# Minibinder design against a Bacteroidota carboxypeptidase regulatory-like domain-containing protein

A phenylalanine on one of the target's strands stood out at this site, with four side chains of the starting 75-residue minibinder gathered around it. The target was a carboxypeptidase regulatory-like domain-containing protein from Bacteroidota, or possibly one domain of it. Binding was never measured; all structures and outcomes here were computed predictions.

Target sequence: MKKLLILPFVLLLMTAVDSQAQIFNTSLTLTVRDDLGNTIEGATVQLFETEADYLAETNMVIDGVTDKKGVVKFKKLEAKSFYVIARKDDLDNSGGGEQIGQLEEGKFNKATVIIQ

Starting binder: STEAIYREIYDLIEQLIEEGYLPVDGGEPSSAEVIARVLLGASDSELDEVMEDAADDEDIVKLLYLIKAYKRLQQ

A model of the two together, with the target as the first chain:
Amino acid sequence: MKKLLILPFVLLLMTAVDSQAQIFNTSLTLTVRDDLGNTIEGATVQLFETEADYLAETNMVIDGVTDKKGVVKFKKLEAKSFYVIARKDDLDNSGGGEQIGQLEEGKFNKATVIIQ
Amino acid sequence: STEAIYREIYDLIEQLIEEGYLPVDGGEPSSAEVIARVLLGASDSELDEVMEDAADDEDIVKLLYLIKAYKRLQQ
């Protein structure tokens, strides 16, 4: 009975949402600031899964550029920690704030990275 | 009108799927219809919790306001 497989699948989706606010994909909104607290437009931001990839700048998960509010948004992320490189001109985040902590699954996660 | 609000909910969900905020599974009923039904069945406290979490995401906040408005019109 092929229709039985479709029905349980739909019910599973519905019950998962009822138990928690996990209908949404895992996302990260990242703000880039300088050491005076100003938001930085046009900063490049790269995410890496491992320290080795971050140090080698290889196997980047995703990248983006901060908007006029100094913000970049990443969607469909795994609920784990990431390493980040943020750069604008000669400024970068080396020496501070290279790792974003464990993301919460199905949440609109927020982080700030300082470049200097 | 309630039909206009529902259409706006549906269209916004489709937009959010395309932007990567909401999942797609390709089945039937459509992902947007399934998501709309789930959100309409959520309690006000569950919706408020998501609104607080997504306060900086204006389209998410808009979606949840439309869901709450539609629920009130159906009562």

That phenylalanine, target F108, touched binder Y21, D53, A54 and I60. Binder L22, I35, V38 and V50 covered the target's hydrophobic pair I23 and F24. The backbone of binder G20 and Y21 hydrogen-bonded to target N25, and binder D57 formed a salt bridge with target K73. Each variant added binder substitutions to the working design, meaning the best so far, and was compared with it.

1. E19Y/I60W replaced a helix 1 glutamate that grazed target K75 and a helix 4 isoleucine that rested against target F24 and F108. In silico, the pair lowered affinity sharply, and the starting design was kept. No reliable pose emerged. Tryptophan may have been too bulky for the space beside the two phenylalanines, though its effect was not isolated.

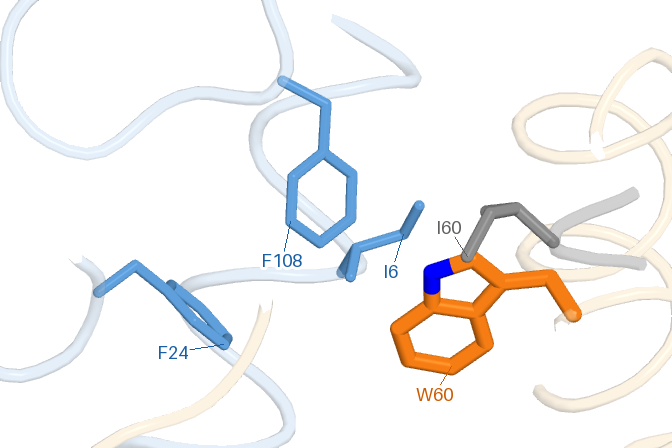
I60W is shown with the old side chain in gray, the new one in orange, and target I6, F24 and F108 in blue. Throughout, dashed lines are the polar contacts of just the one model drawn; the text goes by what most predictions agree on, which may be fewer bonds.

2. L22H/D53Q changed a loop leucine lying against target I23 and F24, and a helix 3 aspartate that touched target K107 and hydrogen-bonded to the F108 backbone. The predicted outcome was a large loss of affinity. The binder could not be placed with confidence. Histidine may have been too polar for the hydrophobic pair, or glutamine too long to keep the hydrogen bond.

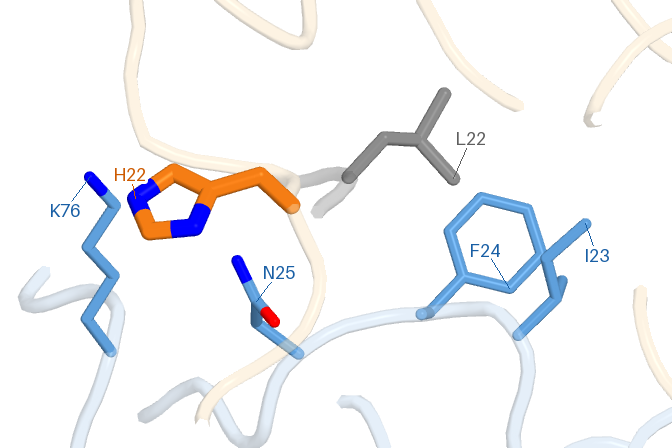
L22H is laid onto the earlier design's pose beside target I23, F24, N25 and K76.

3. E46K/D53I altered two acids in helix 3: E46, which brushed target D18, and D53, the hydrogen-bonding partner of the target F108 backbone. The combination was predicted to be strongly unfavorable for binding. Its contacts could not be assigned, but an isoleucine side chain cannot form hydrogen bonds, which may have contributed.

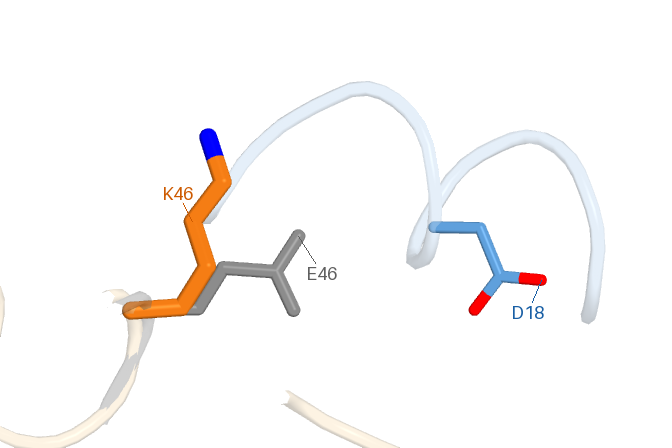
E46K is overlaid on the earlier design's pose near target D18.

4. T2A/D53N paired a helix 1 position that had no stable target contact with the aspartate beside target K107, F108 and K110. Modelled binding improved, and this became the working design. A2 stayed out of the interface. N53 kept its hydrogen bonds to the target F108 backbone and, through its own backbone, to target K110, but no longer leaned on K107. An amide of aspartate's size that can donate a hydrogen bond plausibly suited the target backbone, although T2A may have shared in the gain.

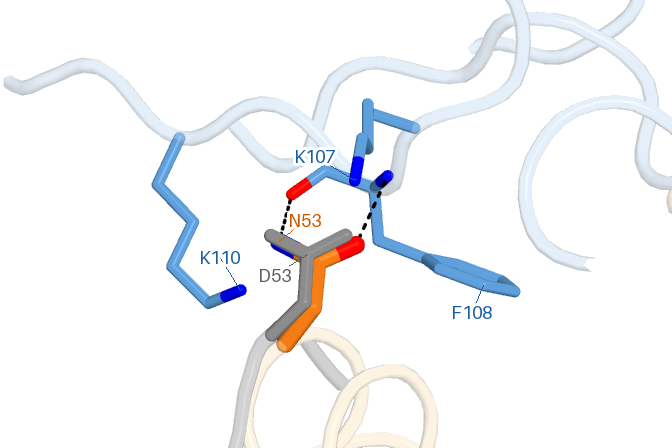
D53N is shown with target K107, F108 and K110.

5. G20A/P23N changed the loop after helix 1, where the glycine backbone bonded to target N25 and the proline skimmed target I23 and N25. The computed binding outlook was strongly negative, and both substitutions were dropped. No dependable pose was found. Glycine allows backbone angles that other residues disfavor, so alanine may have strained the loop.

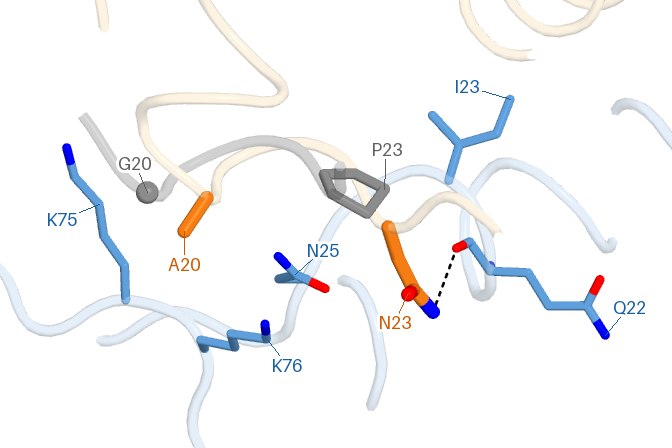
P23N and G20A are shown with target Q22, I23, N25, K75 and K76.

6. E46V/I60F replaced the glutamate at the fringe of target V17, D18 and Q20, and the isoleucine against target F24 and F108. In silico, affinity fell steeply, and the variant was set aside. Its placement was uncertain. As in variant 1, an aromatic ring at position 60 may have crowded the target's phenylalanines.

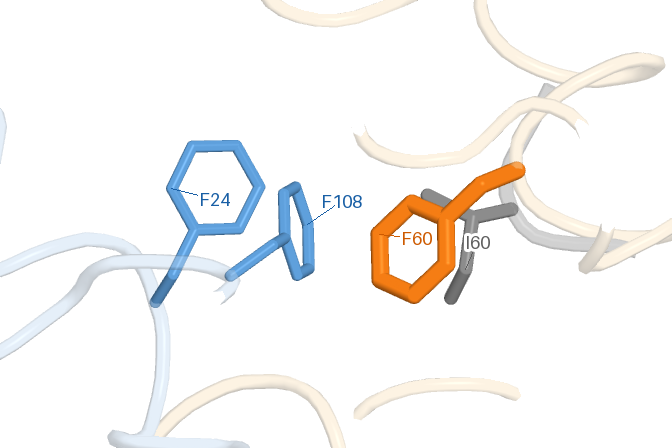
I60F is shown with target F24 and F108.

7. L22T/A54V changed the leucine that covered target I23 and F24 and bonded through its backbone to N25, along with a helix 3 alanine against target F108. The prediction was a large loss of affinity, so the working design stood. No clear pose was available to explain it. Threonine offers less hydrophobic surface than leucine, and branched valine may not have fitted where a single methyl group met the ring.

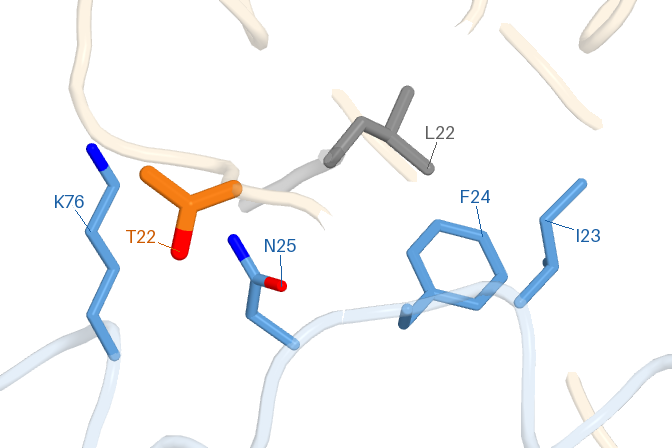
L22T is laid onto the earlier design's pose with target I23, F24, N25 and K76.

8. P23K/I60V replaced the loop proline in faint contact with target I23 and N25, and shortened the isoleucine on target F24 and F108. The pair was predicted to favor binding and was carried forward. Binder K23 lay along target I23, F24 and N25, hydrogen-bonded to the backbones of A21 and I23, and formed a salt bridge with E105. V60 kept both phenylalanine contacts. The pose shifted, bringing binder L39 onto target I23 and binder V50 and N53 to target Q20. Lysine's long aliphatic stem and charged tip probably suited this mixed surface, while the smaller valine may have eased the shift.

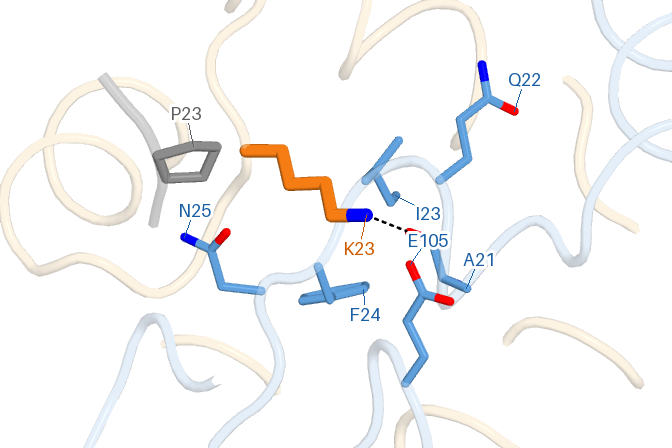
P23K is shown with target A21, Q22, I23, F24, N25 and E105.

9. E46R/A54L changed a helix 3 glutamate that now had no lasting target contact, and the alanine facing target F108. Modelled binding worsened greatly, and neither substitution was kept. The complex had no trustworthy arrangement. Taken with variant 7, this suggested that position 54 had little room for a larger side chain, even a hydrophobic one.

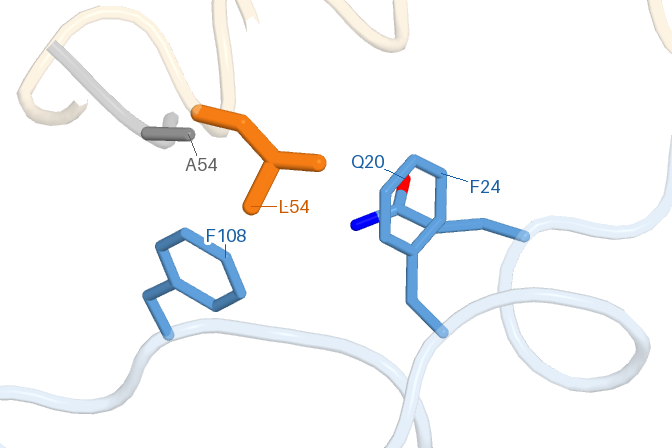
A54L is shown with target Q20, F24 and F108.

10. R37L/D56V replaced a helix 2 arginine that grazed target L5 and F9, and a loop aspartate that just reached target K110. The predicted outlook for binding was very poor, and the variant was dropped. L37 made no stable contact. V56 rested on target F108 and K110 and bonded through its backbone to K73, while binder N53 gained contact with target K107 but lost its hydrogen bond to K110. That lost bond may have mattered, but the contacts did not explain so large a decline.

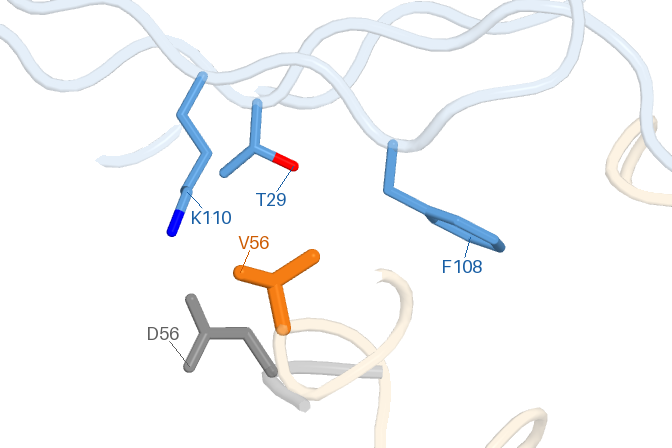
D56V is shown with target T29, F108 and K110.

11. A42M/D57E lengthened two loop residues: an alanine with no regular target contact, and the aspartate that paired with target K73 and touched F108. In silico, affinity rose, and this became the working design. M42 reached target S19, E57 kept both of the aspartate's interactions, and binder N53 regained contact with target K107. Methionine may have extended the packed surface, or glutamate may have reached the lysine more comfortably; the two effects were not separated.

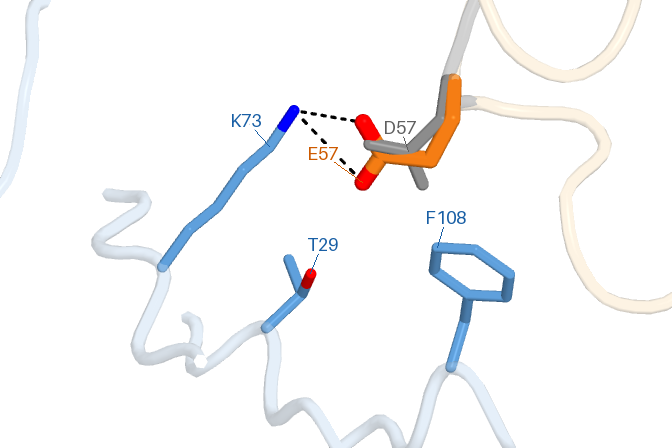
D57E is shown with target T29, K73 and F108, with the old binder laid onto the new pose.

12. G20E/E57I changed the glycine bonded to target N25 and the glutamate paired with target K73. The predicted outcome was a loss of affinity, and the pair was not adopted. E20 kept the backbone bond and added contact with target K75 and K76, and binder L22 touched target I23 again. I57 lay against target K73 and F108 without a salt bridge. The added packing apparently did not offset the loss of that charge pair or of glycine's flexibility.

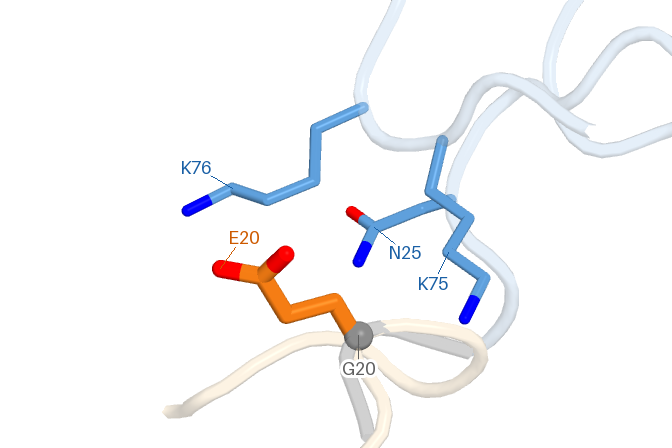
G20E is shown with target N25, K75 and K76.

13. L22K/A54P replaced the leucine on target F24 and the alanine on target F108. It was computed to be highly unfavorable for binding and was discarded. No credible pose resulted. Proline may have distorted helix 3 next to binder N53, and lysine would have brought a charge to a hydrophobic contact.

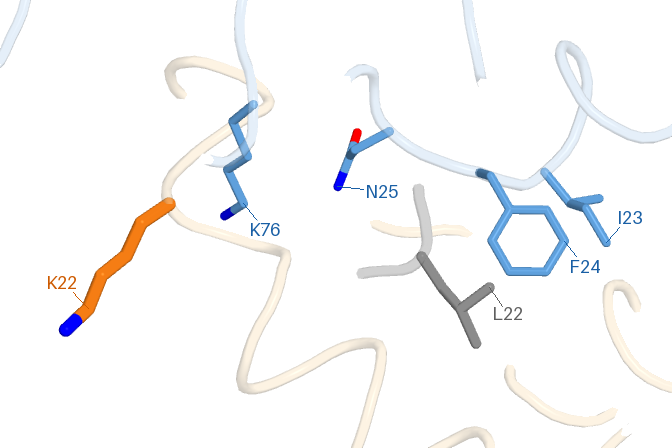
L22K is overlaid on the earlier design's pose with target I23, F24, N25 and K76.

14. K23Y/M42K changed the lysine that ran along target I23 to N25 and paired with E105, and the methionine on target S19. Modelled binding became much worse, leaving the working design in place. Y23 touched target Q22 and I23 and kept the backbone bond to I23, but lost the links to A21, F24, N25 and E105. K42 only skimmed target Q20 and I23, and binder I35 came off target I23. Thinner contact across this whole segment was the likely cause.

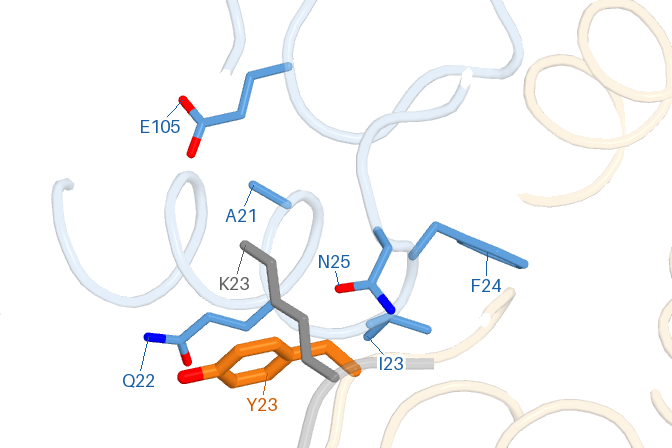
K23Y is shown with target A21, Q22, I23, F24, N25 and E105.

15. K23Q/A54E replaced the lysine paired with target E105 and the alanine against target F108. The binding outlook was predicted to be strongly negative, and neither change was retained. The binder's position was unresolved. Glutamine could not supply the salt bridge, and glutamate probably put both bulk and charge against the aromatic ring.

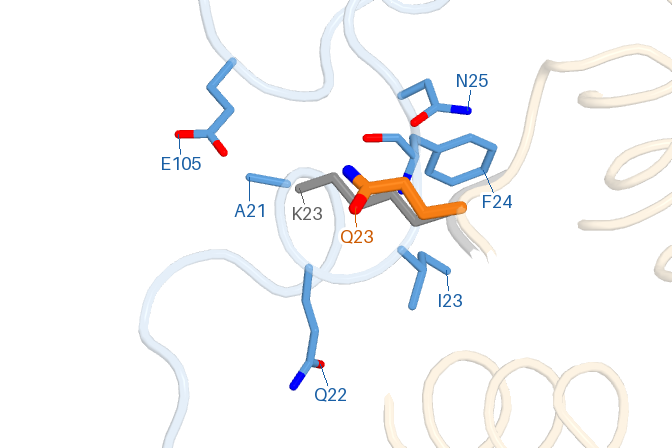
K23Q is laid onto the earlier design's pose with target A21 to N25 and E105.

16. Y21M/N53L changed the loop tyrosine on target K75 and F108, and the asparagine that hydrogen-bonded to target Q20, F108 and K110. In silico, affinity dropped sharply, and the variant was not kept. M21 preserved the tyrosine's contacts and added target F24, whereas L53 scarcely reached target Q20 and F108. Binder E19 also lost a backbone bond to target K75. The missing hydrogen bonds at position 53 offered a plausible explanation, though Y21M may have contributed.

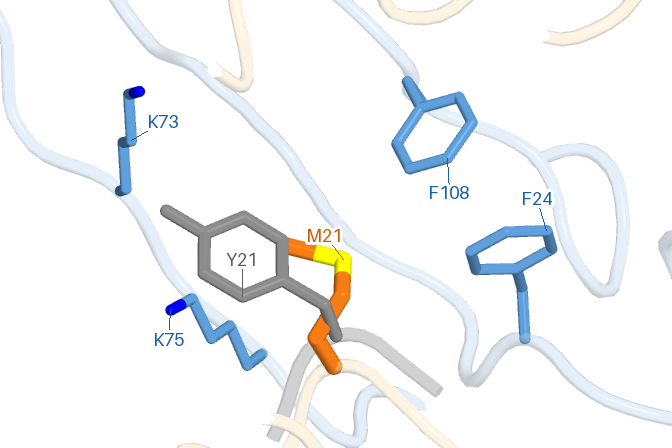
Y21M is shown with target F24, K73, K75 and F108.

17. L22F/E57V replaced the leucine on target F24 and the glutamate that paired with target K73 and touched F108. The predicted outcome was little change in affinity, so the working design stayed. F22 covered target I23 and F24 and kept the backbone bond to N25. V57 touched only target F108, but binder D56 took over the salt bridge to target K73 and hydrogen-bonded to T29. This neighboring acid, or the broader packing of F22, may have compensated for the lost glutamate.

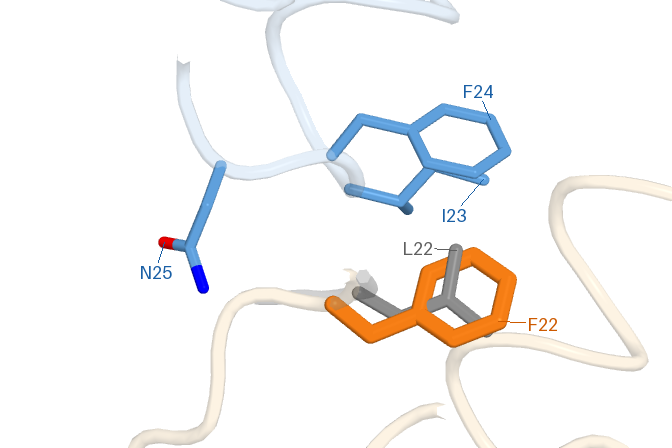
L22F is shown with target I23, F24 and N25.

18. D56E/E57Y changed adjacent loop acids, the first in light contact with target K110 and the second paired with target K73. The combination was predicted to be unfavorable for binding and was dropped. E56 formed a salt bridge with target K110, while Y57 hydrogen-bonded to target T29 and lay against K73 and F108. These gains apparently did not replace the charge pair with target K73.

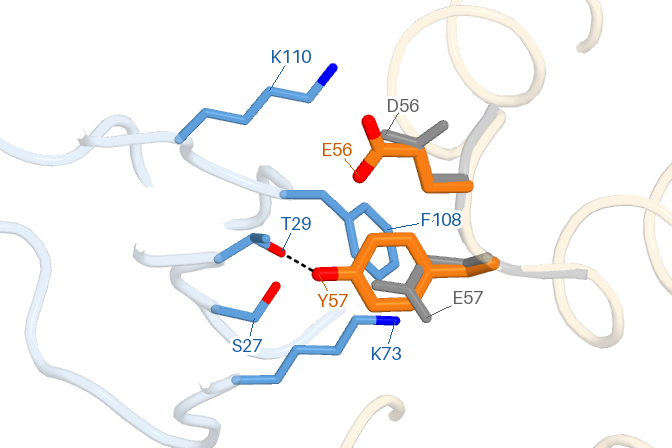
E57Y and D56E are shown with target S27, T29, K73, F108 and K110.

19. K23F/E57F put phenylalanines in place of the partners of target E105 and K73. Modelled binding worsened, and the working design was retained. F23 kept the backbone bond to target I23 and the packing along I23 to N25, and F57 rested on target K73 and F108. Both salt bridges and the hydrogen bond to target A21 were gone, suggesting that packing alone did only part of the work at these positions.

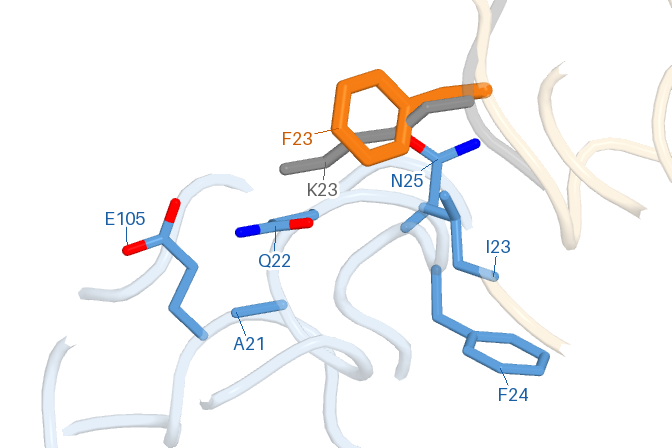
K23F is shown with target A21, Q22, I23, F24, N25 and E105.

The best design overall was variant 11, which carried T2A/P23K/A42M/D53N/D57E/I60V. It was predicted to bind far better than the starting design, and its interface was modelled with confidence.

Final binder: SAEAIYREIYDLIEQLIEEGYLKVDGGEPSSAEVIARVLLGMSDSELDEVMENAADEEDVVKLLYLIKAYKRLQQ

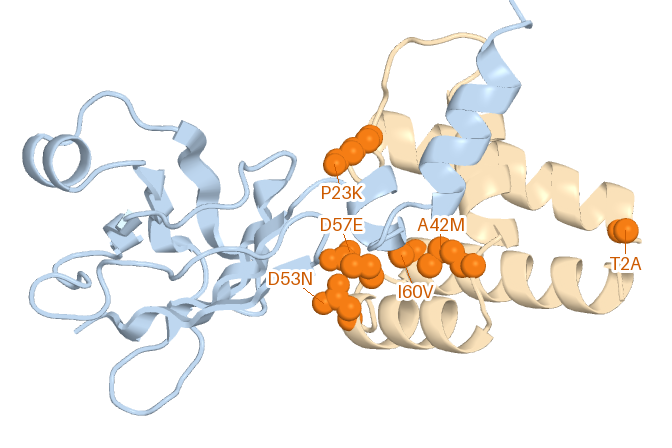
The final complex is shown with the target in pale blue, the binder in pale orange, and side chains that differ from the start as orange spheres.

The predictions favored a close hydrophobic fit around target I23, F24 and F108, supplied by binder Y21, L22, I35, V38, L39, V50, A54 and V60, with M42 extending to target S19. Alanine suited position 54, valine or isoleucine suited 60, and a large nonpolar residue such as leucine or phenylalanine suited 22. Around that core, they favored backbone hydrogen bonds from binder residues 20 to 23 to target I23 and N25, with glycine kept at 20. The preferred polar side chains were lysine at 23 for target E105, asparagine at 53 for target Q20 and the F108 backbone, and an acid at 57, or possibly 56, for target K73.

The predictions argued against aromatics at binder position 60, larger residues or proline at 54, polar or charged residues at 22, and hydrophobic or longer residues at 53. They also disfavored leaving target K73 or E105 without a charged partner. Because substitutions always came in pairs, each of these preferences remained an inference from patterns across variants.